The target was a thioredoxin family protein from Pseudomonas.

Target sequence: MPEMTILEDVQAARQQLQPVPRPRPCVVLLHVEHCPPCKQLHPEVERVARVTPDVDFFSFQAEGQDALCEELGVVGFPAQVFTDCQGNQNAVVGTNWTRINSALDKLLPEHLRLKPRSP

Starting nanobody, numbered sequentially along the chain like the target: QVQLQESGGGLVQAGGSLRLSCAVSGSVFNILFMDWYRQAPGKQRELVASLFNERLTYYADSVKGRFTITRDNAKNTVYLQMNSLKPEDTAVYYCHALGLFSEDDERTYDYWGQGTQVTVSS

Predicted structure:
Amino acid sequence: MPEMTILEDVQAARQQLQPVPRPRPCVVLLHVEHCPPCKQLHPEVERVARVTPDVDFFSFQAEGQDALCEELGVVGFPAQVFTDCQGNQNAVVGTNWTRINSALDKLLPEHLRLKPRSP
Amino acid sequence: QVQLQESGGGLVQAGGSLRLSCAVSGSVFNILFMDWYRQAPGKQRELVASLFNERLTYYADSVKGRFTITRDNAKNTVYLQMNSLKPEDTAVYYCHALGLFSEDDERTYDYWGQGTQVTVSS
Repeated sequence: MPEMTILEDVQAARQQLQPVPRPRPCVVLLHVEHCPPCKQLHPEVERVARVTPDVDFFSFQAEGQDALCEELGVVGFPAQVFTDCQGNQNAVVGTNWTRINSALDKLLPEHLRLKPRSP
Repeated sequence: QVQLQESGGGLVQAGGSLRLSCAVSGSVFNILFMDWYRQAPGKQRELVASLFNERLTYYADSVKGRFTITRDNAKNTVYLQMNSLKPEDTAVYYCHALGLFSEDDERTYDYWGQGTQVTVSS
């Protein structure tokens, strides 16, 4: 079974991307075709999903979805939109794991938070 | 550059235990995942256990409750404790790291050990 739920249309994506309170935090991975960084990042995020079962992970192919991306402030791909249980959202564009880990930490209880990187 | 060296494999009776070690040497900016994979003869390499950012673990269903992955930060070494071993666990076990080479490089890199043989007799 895939570790991420594939969102098949923009209405499904908008439902998960609503900045409203929810019982579980979530991450939506936005990707497009012919995107080598997307192909590199996707399996890495799937691995994170396996180790963070309290967080819901989704993927959505955002080709042609300029209106959605503008609303989210997403200016490139891959991008991940992190939404906590209060509906607070942060987007990380690209593959920088320092930024990705920082956003993920905000979704986790303090005792499960990721260790800071060494210089 | 970065080298992973496994040790601790060998022959053990079913029901026995082994502890595999993976020593990490060389320069790496940050390790996201430390993993153990295994490959039995004629089969594809499969993920056995993962350690994400030193705290969060994953285990394949076939080894849950029997295998434990841990890390010793002082020795820069990752371990796989394998208990209640079965003949089905016979394989070459590989240490793997997914990491960042430098802060300026946003790409991740895979690093693989050479493997250590584990043989579990009936």

All structures and binding effects here were computed rather than measured, and they could be mistaken.

## Variant 1: R55K and L56F

R55K with L56F gave far weaker predicted binding than the starting design. In the binder's CDR2, R55 had hydrogen-bonded to the backbone of target H111 and R113, while L56 lay against target V51, L112 and L114. Lysine offers fewer hydrogen-bonding groups than arginine, and phenylalanine needs more room than leucine. Either could have mattered, but the variant had no reliable pose to interpret. Neither mutation was kept.

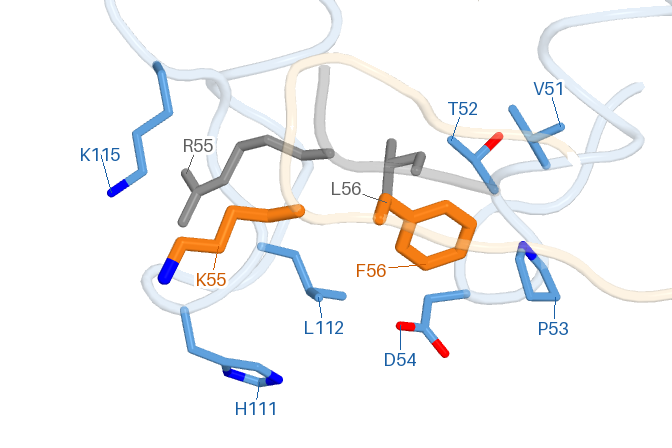
R55K and L56F near target V51, H111 and L112, with old side chains in gray, new ones in orange and target residues in blue. Here and below, any dashes link polar atoms that lie close in one sampled model; a bond that most other predictions lack is treated as absent in the text.

## Variant 2: Y58L

Relative to the starting design, Y58L seemed to leave modelled complex formation about the same. The CDR2 tyrosine had rested on target R50. Leucine preserved that contact and also reached target V51, so the aromatic ring appeared dispensable. The mutation was not carried forward.

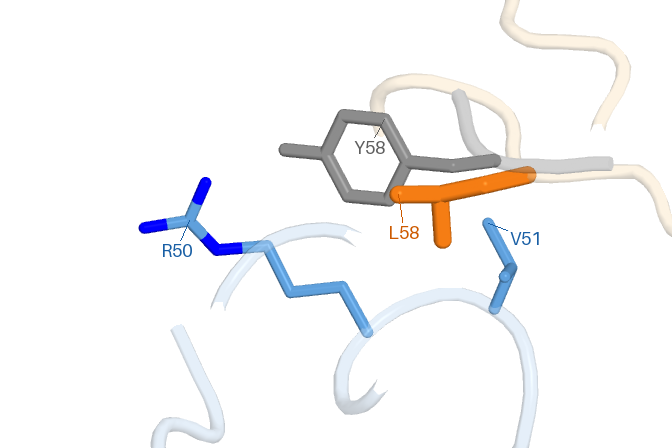
Y58L beside target R50 and V51.

## Variant 3: L100S

With L100S, the complex was predicted to form about as readily as before. In CDR3, L100 had leaned on target W97, whereas the small, polar serine found no lasting partner. A few other packing contacts disappeared, and the backbone of binder E103 gained a hydrogen bond to target N96, perhaps compensating. The starting design stayed in place.

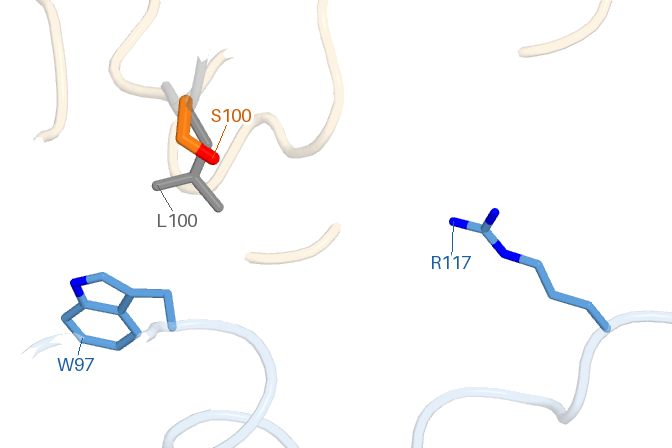
L100S with target W97 and R117.

## Variant 4: N30R

N30R bound more strongly than the starting design in the prediction. In CDR1, N30 had touched target R117. The longer arginine also reached target L114, although it brought a positive charge close to R117. Elsewhere, binder R55 settled against target L112, and binder E103 engaged target T98. The added contacts may have outweighed the repulsion. This became the best design so far.

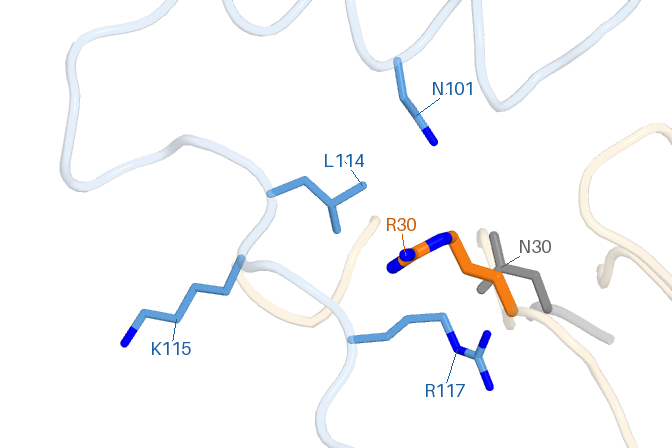
N30R among target N101, L114, K115 and R117.

## Variant 5: G99V

Relative to the best design so far, G99V was predicted to favor complex formation. Neither residue at this CDR3 position made steady contact with the target, but the backbone of binder E103 gained a hydrogen bond to target N96. Valine restricts the backbone much more than glycine, so it may have helped by steadying the loop. G99V was carried forward alongside N30R.

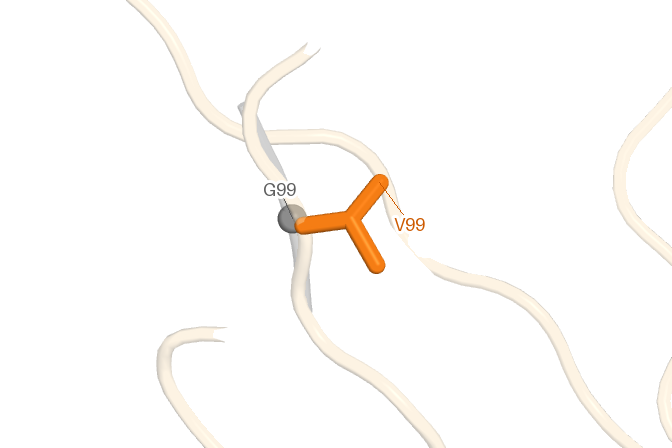
G99V, with no target residue close enough to be drawn.

## Variant 6: E106D

After E106D, the complex was expected to form about as readily as with the best design so far. This CDR3 residue hydrogen-bonded to target T95 through its backbone. Aspartate retained that bond and added one to target Q40, again through the backbone, which may explain why shortening the side chain mattered little. The glutamate stayed.

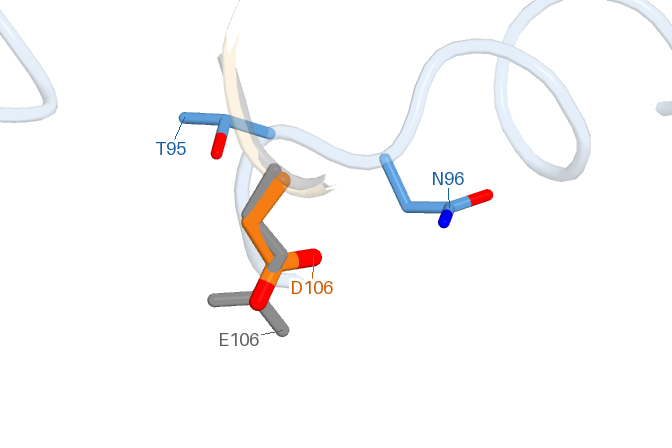
E106D next to target T95 and N96.

## Variant 7: T57S

T57S matched the best design so far in predicted binding, more or less. Threonine and serine alike only grazed target V51 from CDR2, so the missing methyl group probably had little to do at the interface. The mutation was not adopted.

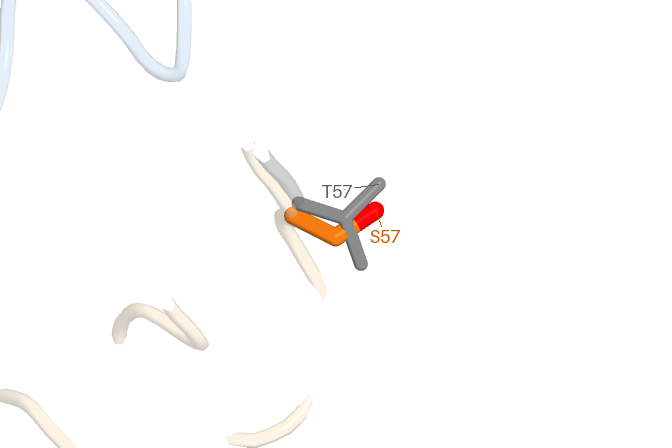
T57S, with no target residue near enough to appear.

## Variant 8: S50H

S50H appeared to strongly disfavor the modelled complex relative to the best design so far. The small CDR2 serine had sat at the edge of contact with target R47. Histidine instead pressed against target V51, and the binder shifted its pose. New contacts formed with target N101 and L114, but binder F52 left target V48, F29 left target R117, and R30 left target L114. The ring was probably too bulky for the original arrangement, and serine was retained.

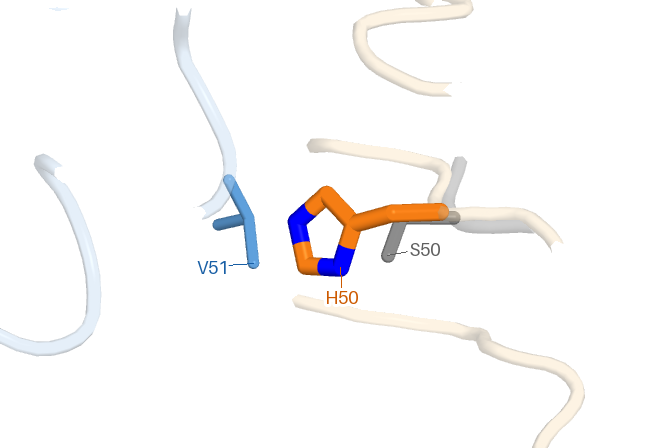
S50H near target V51, with the old binder laid onto the new pose.

## Variant 9: N53V and E106Q

With N53V and E106Q, the complex was predicted to form far less readily. In CDR2, valine still touched target L114 but could not replace the asparagine's hydrogen bond to target N101. In CDR3, Q106 lay against target T95 and N96 and bonded to the backbone of target W97. Meanwhile, binder F52 lost target L104, and binder F29 and R30 lost their partners. The missing bond to N101 was a plausible cause, but the mutations were not tested separately. Both were dropped.

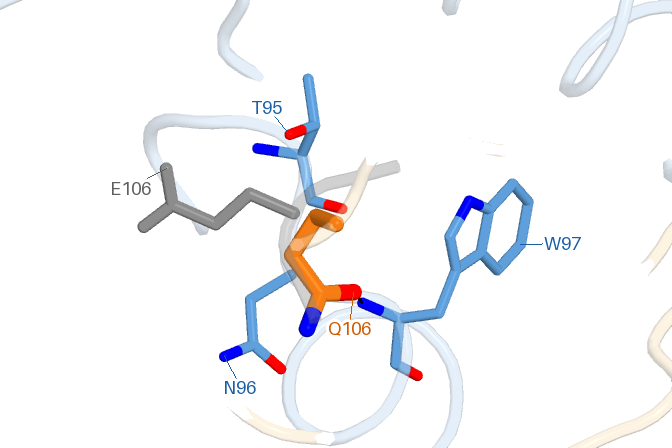
E106Q beside target T95, N96 and W97.

## Variant 10: F52L and E106D

F52L with E106D had far weaker computed binding than the best design so far. The CDR2 phenylalanine had spanned a hydrophobic patch formed by target V48, V51, W97 and L104. Leucine reached only the valines, while binder D106 preserved the backbone bond to target T95. Because E106D alone had made little difference in the same design, the loss most likely came from removing the broad aromatic ring. Neither mutation was kept.

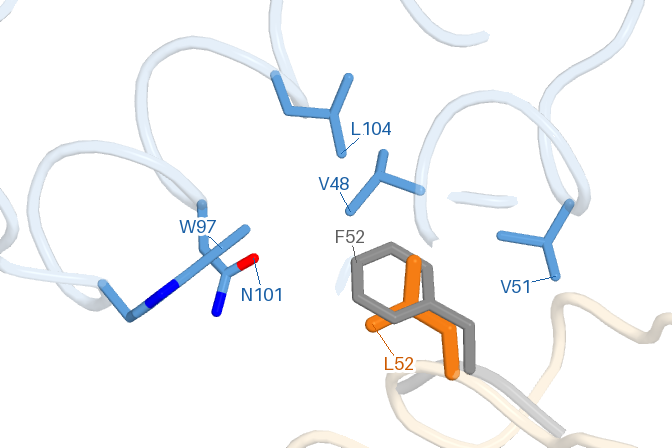
F52L with target V48, V51, W97, N101 and L104.

## Variant 11: L100Y and E103G

Relative to the best design so far, L100Y with E103G was predicted to disfavor complex formation. Tyrosine stayed on target W97 and added a hydrogen bond to target N101. Glycine, however, gave up the contacts E103 had made with target N96 and T98. Binder D105 took over bonding to that stretch, and binder F52 lost touch with target W97. A looser CDR3 or crowding around the tryptophan could have been responsible. The pair was discarded.

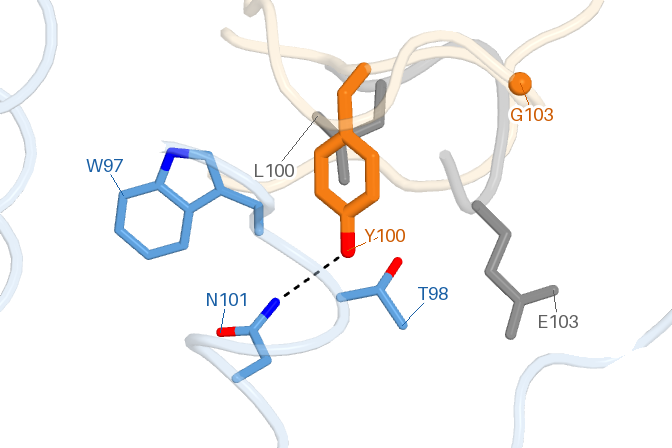
L100Y and E103G near target W97, T98 and N101.

## Variant 12: F33L

After F33L, the modelled complex formed less readily. The CDR1 phenylalanine had covered target R47 and V48, whereas leucine touched only R47. The ring presumably supplied the reach needed to bury the valine, and it was retained.

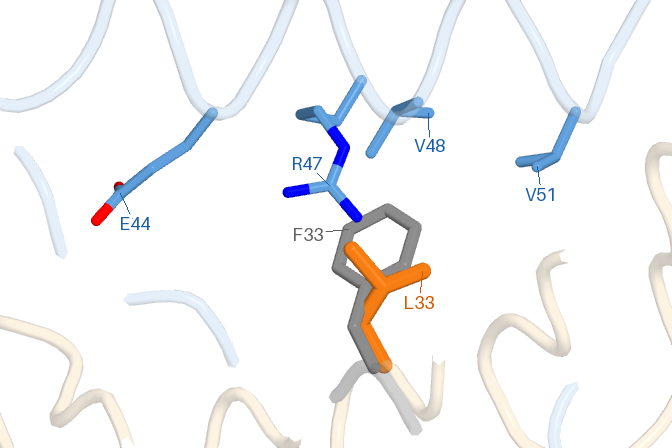
F33L facing target E44, R47, V48 and V51.

## Variant 13: N53Y and L98A

N53Y with L98A was far weaker in predicted binding than the best design so far. Tyrosine maintained the hydrogen bond to target N101 and the contact with target L114. In CDR3, L98 had rested on target E44, which alanine scarcely reached. As in variant 9, binder F52 lost target L104, and binder F29 and R30 lost their partners. That recurrence suggested that position 53 needed the asparagine's shape as well as its bond, though the gap left by L98A could also have contributed. Neither mutation was adopted.

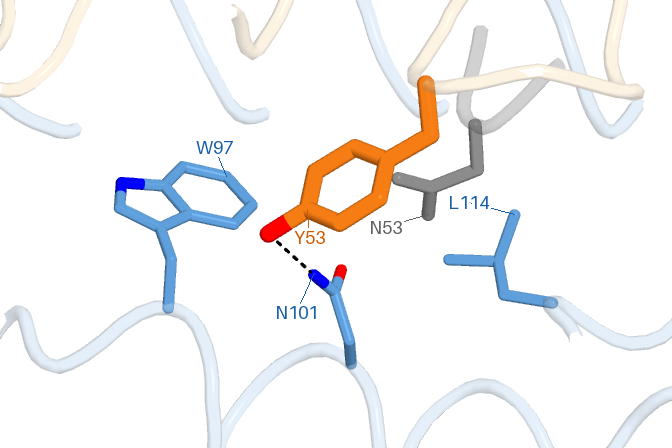
N53Y among target W97, N101 and L114.

## Variant 14: R55H and Y58L

R55H with Y58L was predicted to favor complex formation over the best design so far. Histidine gave up the arginine's hydrogen bonds to the backbone of target H111 and R113 but stayed against target L112. Binder L58 traded target R50 for M1 and V51. Nearby, binder E54 gained contact with target L114, and binder L56 with target T52.

CDR2 may have fitted more snugly with these smaller side chains. Y58L alone had changed little, but that was in the starting design, so histidine could not take sole credit. Both mutations were carried forward.

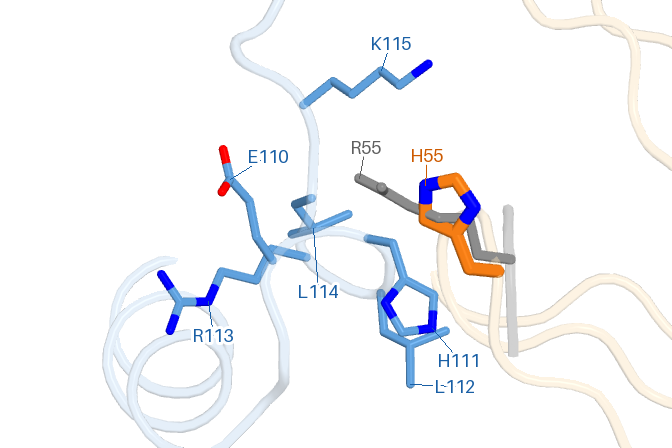
R55H beside the target stretch from E110 to K115.

## Variant 15: R30N

With the reversion R30N, the complex was expected to form about as readily as with the best design so far. Asparagine lost the contact with target L114 and only brushed target N101, while binder L56 slipped off target T52. The contacts did not explain why arginine had helped earlier yet seemed dispensable here. R30 stayed.

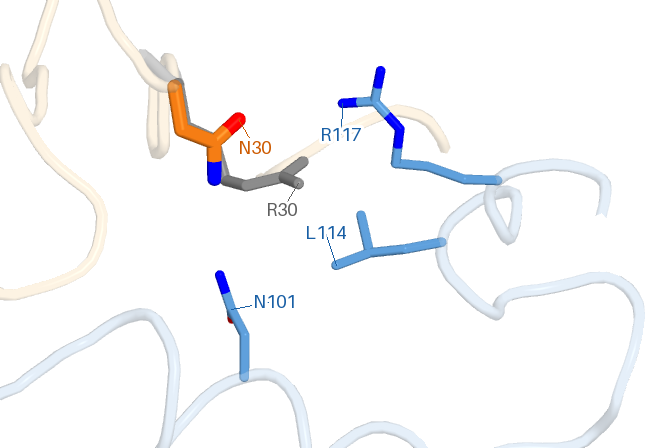
R30N with target N101, L114 and R117.

## Variant 16: F52Y and H55R

F52Y with H55R gave weaker predicted binding than the best design so far. Tyrosine added a hydrogen bond to target N101 but lost target W97. Arginine bonded to the backbone of target L112 and lay along L112, R113 and L114, while binder E54 and L56 lost the contacts gained in variant 14. A hydroxyl at the hydrophobic patch or the longer arginine might have disturbed the fit of CDR2. Neither mutation was kept.

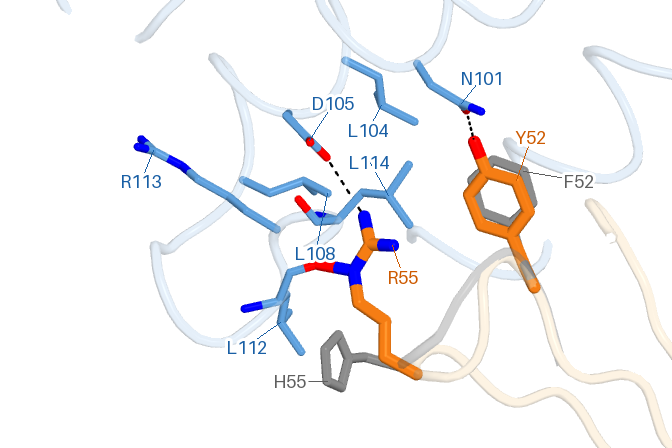
F52Y and H55R near target N101, L104, L112, R113 and L114.

## What the target wanted

The best design overall was variant 14, carrying N30R, R55H, Y58L and G99V. Its predicted binding was far better than that of the starting design, and its interface was modelled with confidence.

Final sequence: QVQLQESGGGLVQAGGSLRLSCAVSGSVFRILFMDWYRQAPGKQRELVASLFNEHLTLYADSVKGRFTITRDNAKNTVYLQMNSLKPEDTAVYYCHALVLFSEDDERTYDYWGQGTQVTVSS

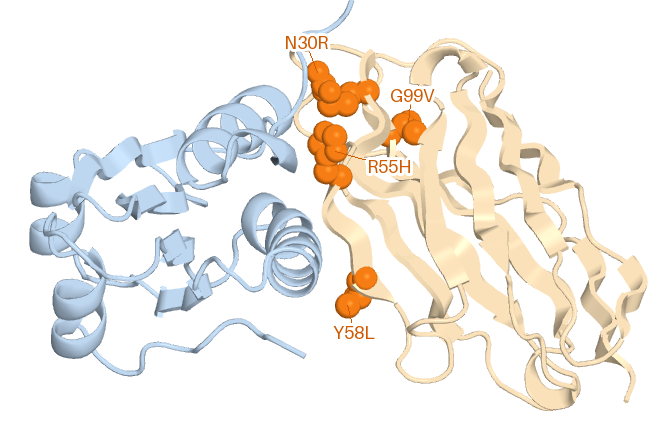
The final complex, with the target in pale blue, the binder in pale orange and side chains that differ from the start as orange spheres.

The predictions favored phenylalanine at binder positions 52 and 33, the first covering target V48, V51, W97 and L104, and the second covering target R47 and V48. Around them, they favored a small serine at 50 and asparagine at 53, hydrogen-bonded to target R47 and N101 respectively. Binder D35 formed a salt bridge with target R47, and binder T108 bonded to target E44, though neither was varied.

Further along CDR2, the preferred combination was H55, L56 and L58, fitted against target L112, V51 and their neighbors. In CDR3, the predictions favored valine over glycine at 99, with the backbones of binder E103 and E106 bonding around target T95 to T98. Binder positions 57, 100 and 106 tolerated the single mutations tried, and arginine at 30 helped in only one of its settings.

The changes to avoid, according to the predictions, were bulk at position 50, a smaller side chain in place of either central phenylalanine and, less certainly, replacement of N53. New hydrogen bonds did not rescue variants that lost packing on the target's hydrophobic patch.